Mutations in a nanobody designed against a Streptomyces XRE-family regulator

The target is a Streptomyces transcriptional regulator with an XRE-family helix-turn-helix domain, and the sequence shown may cover only one domain of the protein. The binder is a 121-residue nanobody, numbered sequentially along its chain rather than by an antibody scheme. All structures and outcomes here are computational predictions, not measurements.

Target sequence: MKMRAARRTARLTQQQLADRIECEVKSISRWENGYRAPDLNDLIRIADALGVPLADLVRDPAAGAGDPPAAGR

Starting nanobody: QVQLQESGGGLVQAGGSLRLSCAASGRTLSTFSVGWFRQAPGKEREFVAAIRMSDGSTNYADSVKGRFTISRDNAKNTVYLQMNSLKPEDTAVYYCAALDPSSPSIYLLYWGQGTQVTVSS

Predicted structure:
């Protein structure tokens, strides 16, 4: 969900994102459709390729009352 | 949910070693991917290392490859970062982070509070 939105905002196809992070396009499709969870390294590579902070792709469930800073990117 | 507590930070001379620990409470991390990030003053937070708790597969940033080792102990719900051959540029606050895979469409990333590592020459 957040990955698809960020990718579309960057105006990249799934194939273009897959090319940038050197993975198969089916991996992008599976992550975006919820058939497979990406690991932390996958999300970092995706954030770099999309030019967005990791915080744009993730949700911090403890965010709100003075909890840890958002991940820099 | 998940609370992460880092420990093991401190002051060390260049060339020295430190071992960081990240202990989790609230839930088991056996299906999570867990990693370490660091943030030096005036710089953006950067990835250091990650481990998939289920199978132990690891990834490292190029800047730490060969010097840092991430490992896990599922029974203790804990992840470790062994930092060897430390350099002044490794000086940073080190954060533990855990990615919950149970909702593949919602990437829940829990953060610890951070532990300071200072490497002097």
């Amino acid at each position: 969900m957040k990955m698809r939105a960020a990718r579309r905002t960057a105006r990249l196809t799934q194939q273009q994102l897959a090319d940038r992070i050197e993975c198969e396009v089916k991996s992008i499709s599976r992550w975006e459709n919820g058939y497979r969870a990406p690991d932390l390294n996958d999300l970092i590579r995706i954030a770099d390729a999309l030019g967005v902070p990791l915080a744009d792709l993730v949700r911090d469930p403890a965010a709100g009352a003075g909890d840890p800073p958002a991940a820099g990117r | 949910q998940v609370q992460l507590q880092e420990s093991g930070g401190g002051l060390v001379q260049a060339g020295g070693s430190l071992r960081l620990s990240c202990a989790a409470s609230g839930r088991t991390l056996s299906t999570f991917s867990v990693g370490w990030f660091r943030q030096a003053p005036g710089k953006e937070r950067e990835f250091v290392a990650a481990i998939r708790m289920s199978d132990g597969s690891t990834n490292y940033a190029d800047s730490v490859k060969g010097r840092f080792t991430i490992s896990r102990d599922n029974a203790k719900n804990t992840v470790y970062l062994q930092m060897n051959s430390l350099k002044p540029e490794d000086t940073a606050v080190y954060y533990c982070a855990a990615l919950d895979p149970s909702s593949p469409s919602i990437y829940l990333l829990y953060w610890g509070q951070g532990t300071q590592v200072t490497v002097s020459s």

The site spans helices and loops. Target Leu40, Leu43, Ile44, Leu54 and Val58 form a hydrophobic surface, bordered by the Gly34–Asp39 loop and by Arg59 and Pro61. The starting nanobody covers it with CDR3 and framework residues Phe37 and Phe47, while CDR1 and CDR2 meet the region from target Asp39 to Asn41. Each step mutates the parent sequence, meaning the best design so far, and is compared with it. All mutations are in the binder.

Step 1. S33L/G35I/Y107I ranks far worse, and the model cannot place the variant reliably. In the parent, CDR1 Ser33 hydrogen-bonds to the backbone of target Leu40, which binder Gly35 only grazes. CDR3 Tyr107 lies against target Met3, Pro38, Leu43 and Val58 and hydrogen-bonds to the Trp31 backbone. The mutations remove two hydroxyls and an aromatic ring and add bulk near target Leu40, but their effects cannot be separated.

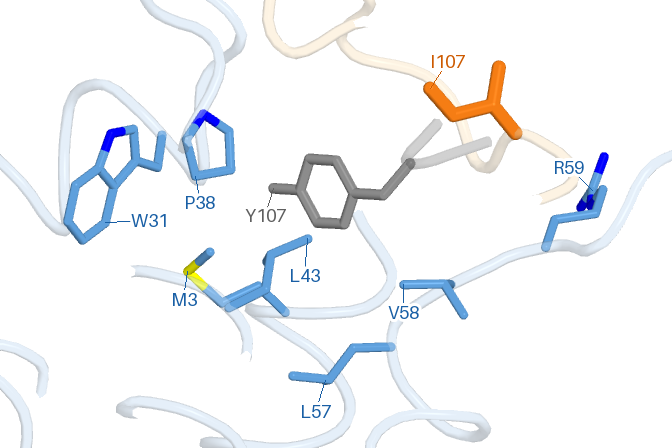
Y107I, laid onto the earlier design's pose, near target Met3, Trp31, Pro38, Leu43 and Val58, with the old side chain gray, the new one orange and target residues blue. Each close-up shows one of several predicted models, with close polar atoms joined by dashes; the discussion ignores those that don't recur across predictions.

Step 2. G35M/P101S/Y110I is expected to reduce affinity sharply, with no dependable pose. Binder Gly35 and CDR3 Pro101 have only marginal contact with target Leu40 and Ala37, respectively, while CDR3 Tyr110 rests on target Pro61. Crowding by methionine, a looser loop or loss of the ring could each contribute. The starting design remains the parent.

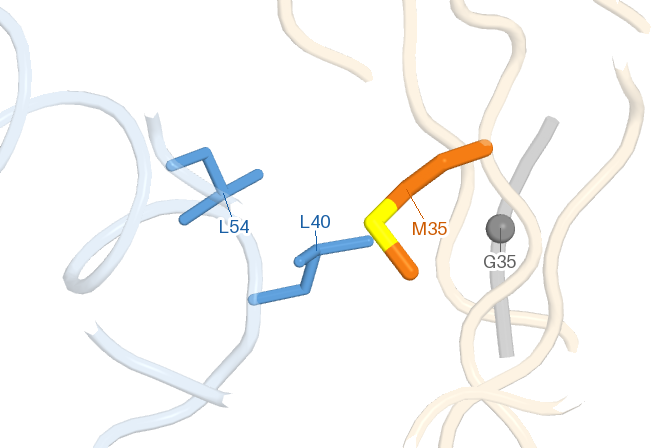
G35M beside target Leu40 and Leu54.

Step 3. L109F ranks far worse and leaves the binding mode uncertain. CDR3 Leu109 sits against target Leu54 and Val58, and its backbone hydrogen-bonds to that of target Arg59. Phenylalanine is also hydrophobic, so the likely problem is shape: a larger, rigid ring may not fit while the backbones stay paired.

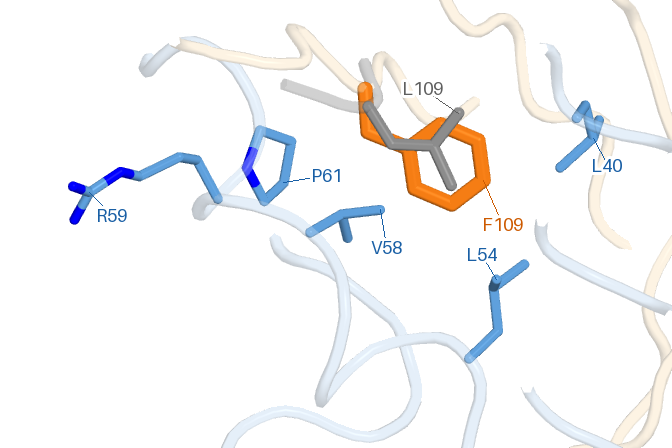
L109F among target Leu40, Leu54, Val58, Arg59 and Pro61.

Step 4. S105L is expected to enhance affinity and is carried into the parent sequence. CDR3 Ser105 only brushes target Met1 and Gly34, whereas leucine settles against Gly34. Glycine leaves its backbone exposed, and covering it with a nonpolar side chain plausibly helps. The gain comes even though binder Tyr107 loses its hydrogen bond to target Trp31.

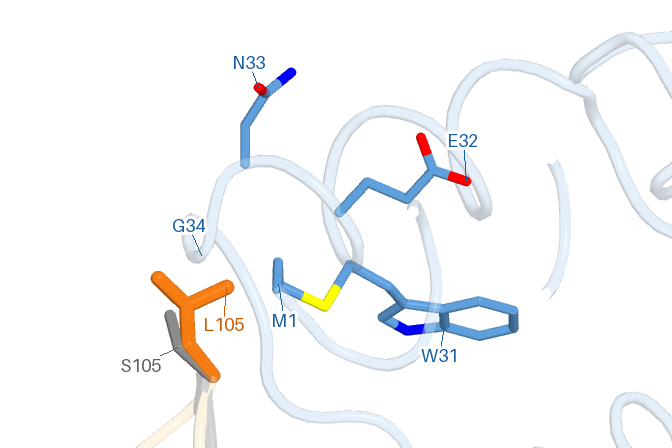
S105L near target Met1 and Trp31 through Gly34.

Step 5. N59T/P101L/P104A ranks worse and is dropped. At CDR2 position 59, threonine keeps contact with target Asn41 but loses the hydrogen bond that asparagine makes to it in the current parent. In CDR3, Leu101 reaches target Asp39, and Ala104 adds target Arg36 to the Gly34 and Ala37 contacts of Pro104. Binder Tyr107 also regains its bond to target Trp31. The new contacts may not offset the lost Asn41 bond or the flexibility introduced by removing two prolines.

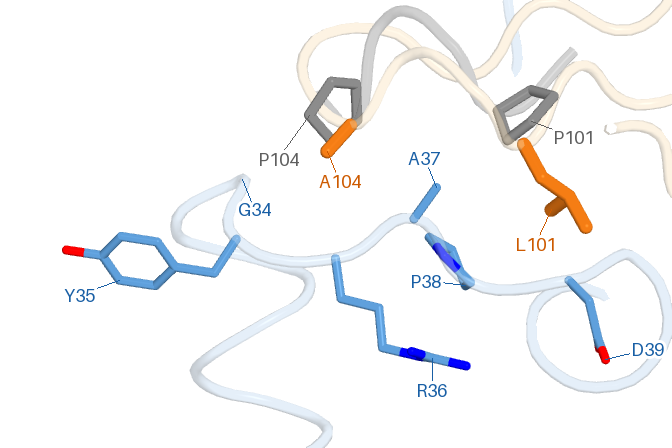
P104A and P101L along the target loop from Gly34 to Asp39.

Step 6. Y107W is expected to reduce affinity, so the parent keeps tyrosine. Tryptophan retains target Met3, Pro38 and Leu43 and the backbone bond to Arg59, and it trades Val58 for Trp31 and Leu57. Binder Pro104 gains contact with target Arg36, and binder Leu109 recovers its starting contact with target Leu54. The larger ring appears to be accommodated, and the contacts do not clearly explain the decline.

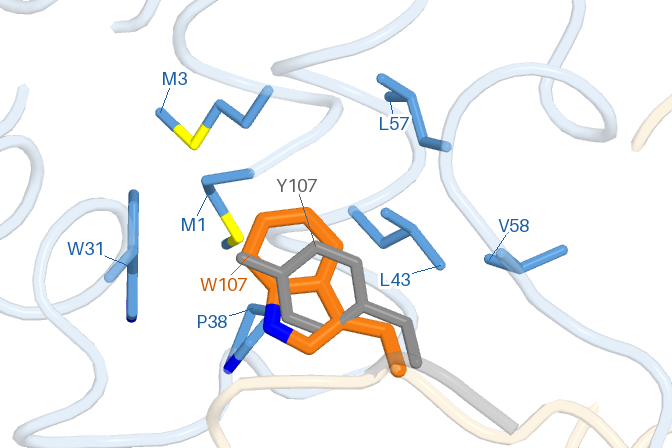
Y107W among target Met1, Met3, Trp31, Pro38, Leu43, Leu57 and Val58.

Step 7. S57I/N59T/Y107W ranks level with the parent sequence, which is retained. CDR2 position 57 has no persistent target contact as serine or isoleucine, and Thr59 again lacks the hydrogen bond to target Asn41. Trp107 now keeps target Val58 while adding Trp31, Ile46 and Leu57. That fuller fit may offset the cost of Y107W alone, although the role of each CDR2 mutation is unresolved.

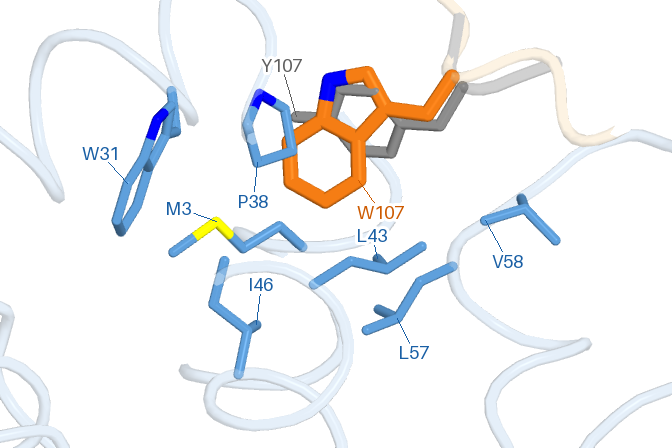
Y107W with target Met3, Trp31, Pro38, Leu43, Ile46, Leu57 and Val58.

Step 8. S33A/P104E/L109S ranks far worse, and no credible complex emerges. Ala33 lacks the hydroxyl with which serine can bond to the target Leu40 backbone. Glu104 brings a charge to a position facing target Gly34 and Ala37, and Ser109 replaces the leucine against target Val58 with a small polar group. Any of these could be responsible.

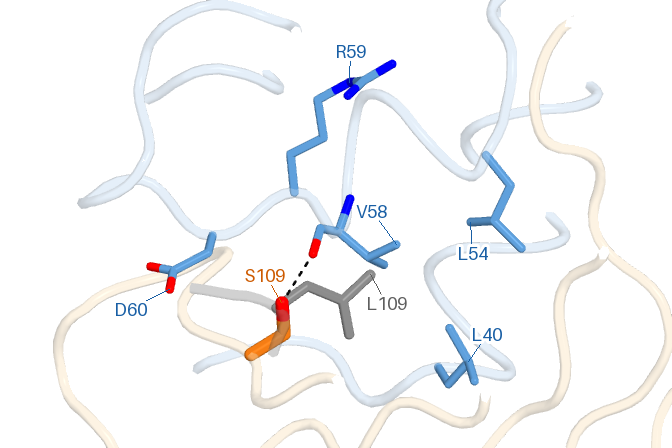
L109S near target Leu40, Leu54, Val58, Arg59 and Asp60.

Step 9. P101D is expected to reduce affinity greatly, although the variant still docks. Aspartate makes fuller contact with target Ala37 than proline does, and the contacts of binder Tyr107 with target Trp31 and binder Leu109 with target Leu54 return. These gains do not account for the result. A plausible cause is repulsion from nearby target Asp39, perhaps compounded by the loss of proline's rigidity.

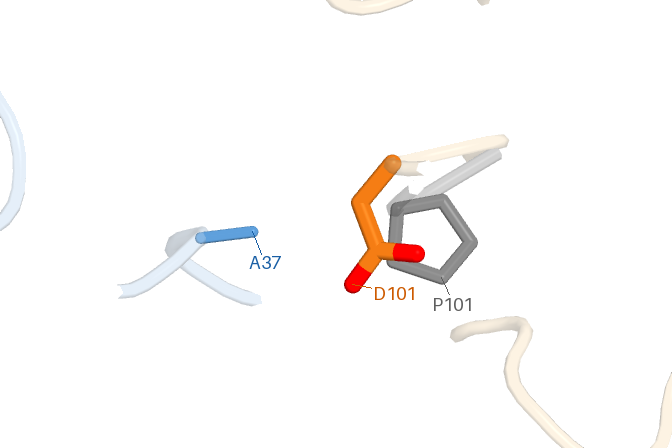
P101D next to target Ala37.

Step 10. P101L ranks worse and is not kept. Leucine touches target Ala37 and Asp39, where proline only skims Ala37, and binder Tyr107 again bonds to target Trp31. The smaller penalty relative to aspartate is consistent with a charge effect in step 9. That both substitutions lose ground suggests proline helps shape CDR3 in this parent.

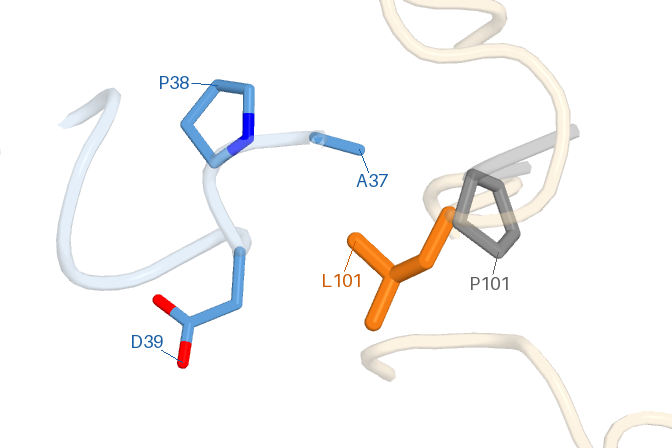
P101L beside target Ala37, Pro38 and Asp39.

Step 11. L105S/Y107E/L109Y ranks far worse, with no trustworthy placement of the binder. Ser105 reverses the gain of step 4 at target Gly34. Glu107 puts a charge where tyrosine meets nonpolar target Met3, Pro38, Leu43 and Val58, and Tyr109 introduces a ring where phenylalanine fared poorly. All three probably work against the interface.

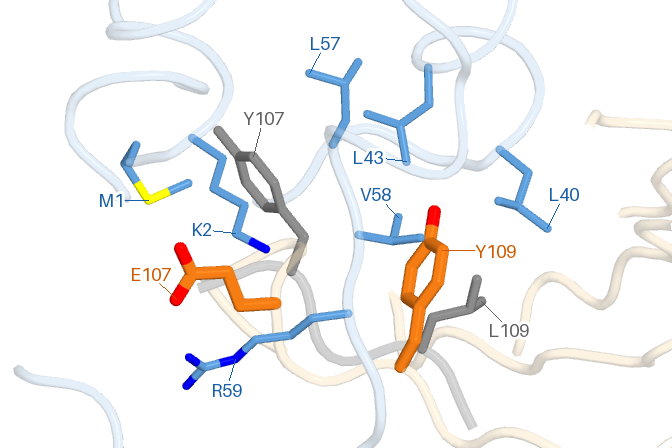
Y107E and L109Y near target Met1, Lys2, Leu40, Leu43, Leu57, Val58 and Arg59.

Step 12. Y110V is expected to reduce affinity severely, and the pose becomes unreliable. The only target partner of binder Tyr110 is Pro61, but aromatic rings stack well on proline, and short, branched valine cannot offer that flat face. Tyrosine may also support the base of CDR3. Either explanation fits the isoleucine variant of step 2.

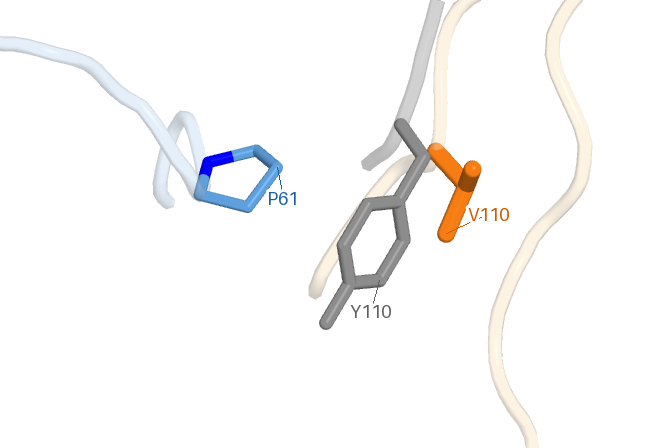
Y110V opposite target Pro61.

Step 13. R52I/L105V/L109F ranks far worse and yields no convincing pose. Isoleucine cannot make the salt bridge between CDR2 Arg52 and target Asp39, and valine shortens the side chain covering target Gly34. Because L109F alone is highly damaging in step 3, this result says little about the other two mutations.

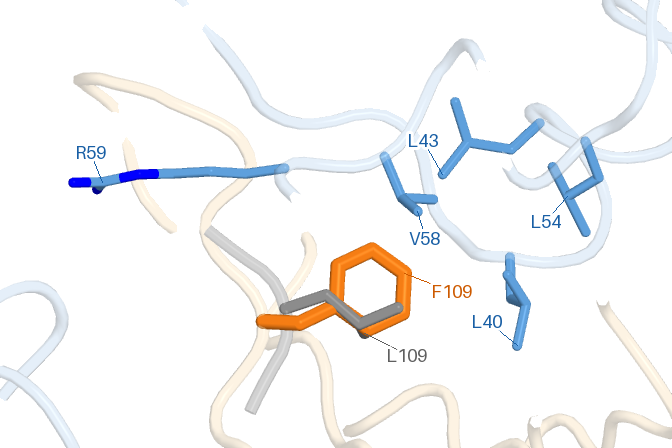
L109F with target Leu40, Leu43, Leu54, Val58 and Arg59.

Step 14. R52W/L99A/Y107D is expected to reduce affinity steeply, and the model finds no secure binding mode. Trp52 forfeits the charge pairing with target Asp39. Ala99 removes most of the CDR3 leucine that lies against target Asp39, Leu40 and Leu43, while Asp107 replaces a ring with a carboxylate in nonpolar surroundings. Electrostatic and hydrophobic losses are confounded here.

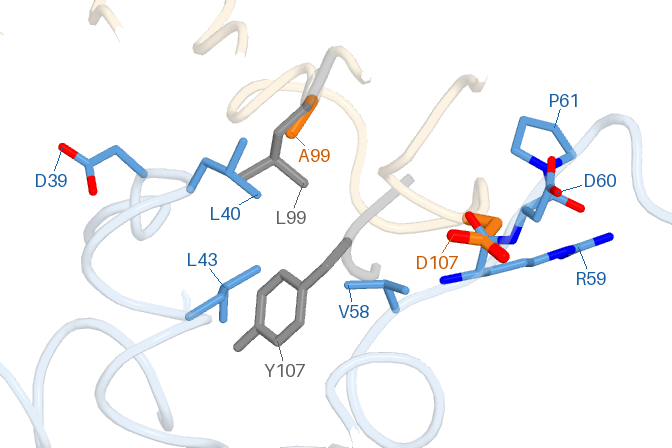
Y107D and L99A, laid onto the earlier design's pose, near target Asp39, Leu40, Leu43, Val58 and Arg59.

Step 15. L99H ranks far worse, again without a reliable complex. Although histidine could in principle pair with target Asp39, binder Leu99 also faces target Leu40 and Leu43. A flat, polar ring probably fits those leucines poorly, which suggests that this position needs aliphatic bulk, the feature also removed in step 14.

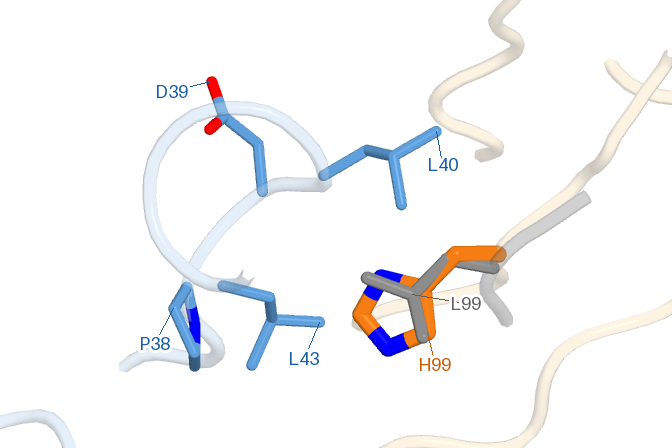
L99H facing target Pro38, Asp39, Leu40 and Leu43.

Step 16. P101L/P104A/Y107W ranks better and becomes the parent sequence. Binder Leu101 meets target Asp39, and Ala104 lies along target Gly34, Arg36 and Ala37. Trp107 keeps the partners of tyrosine, including Val58 and the Arg59 backbone, and adds target Met1, Trp31 and Leu57. Binder Leu109 regains target Leu54, while binder Asn59 loses its hydrogen bond to target Asn41. P101L and Y107W each rank worse alone, and P104A is never tested alone, so the gain belongs to the combination. One interpretation is that removing both prolines lets CDR3 adjust around the larger ring.

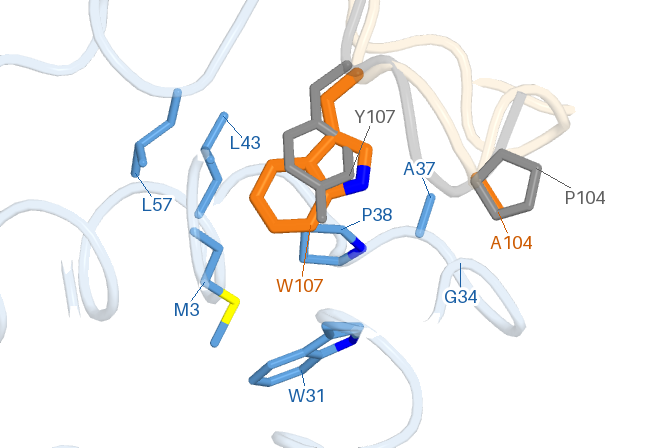
Y107W and P104A with target Met3, Trp31, Gly34, Ala37, Pro38, Leu43 and Leu57.

The best design overall is P101L/P104A/S105L/Y107W, with every mutation in CDR3. It ranks far better than the starting nanobody, and its predicted interface is of moderate confidence.

Final nanobody: QVQLQESGGGLVQAGGSLRLSCAASGRTLSTFSVGWFRQAPGKEREFVAAIRMSDGSTNYADSVKGRFTISRDNAKNTVYLQMNSLKPEDTAVYYCAALDLSSALIWLLYWGQGTQVTVSS

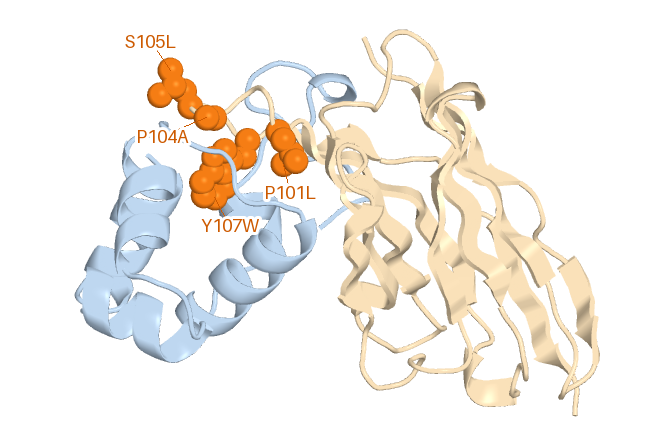
The final complex, with the target pale blue, the binder pale orange and side chains that differ from the start as orange spheres.

The predictions favor a binder that covers this target's hydrophobic surface with closely fitted CDR3 side chains. Binder positions 99 and 109 favor leucine, the first against target Leu40 and Leu43 and the second against Leu54 and Val58. Position 110 favors tyrosine over target Pro61, and position 105 favors leucine over serine at target Gly34. Position 107 suits an aromatic ring among target Met3, Pro38 and Leu43, with tryptophan coming out ahead only alongside Leu101 and Ala104. The backbones of residues 107 and 109 both pair with target Arg59.

The best design also retains the bond from binder Ser33 to target Leu40, the salt bridge from binder Arg52 to target Asp39, and the contacts of framework Phe37 and Phe47, although none is tested in isolation. The predictions argue most directly against histidine at binder position 99, aspartate at 101, phenylalanine at 109 and valine at 110. Bulk at 35 and acidic residues at 104 or 107 also look unfavorable, on the weaker evidence of combined mutations. Added contacts alone do not ensure a better ranking, so neighboring CDR3 mutations are best judged together.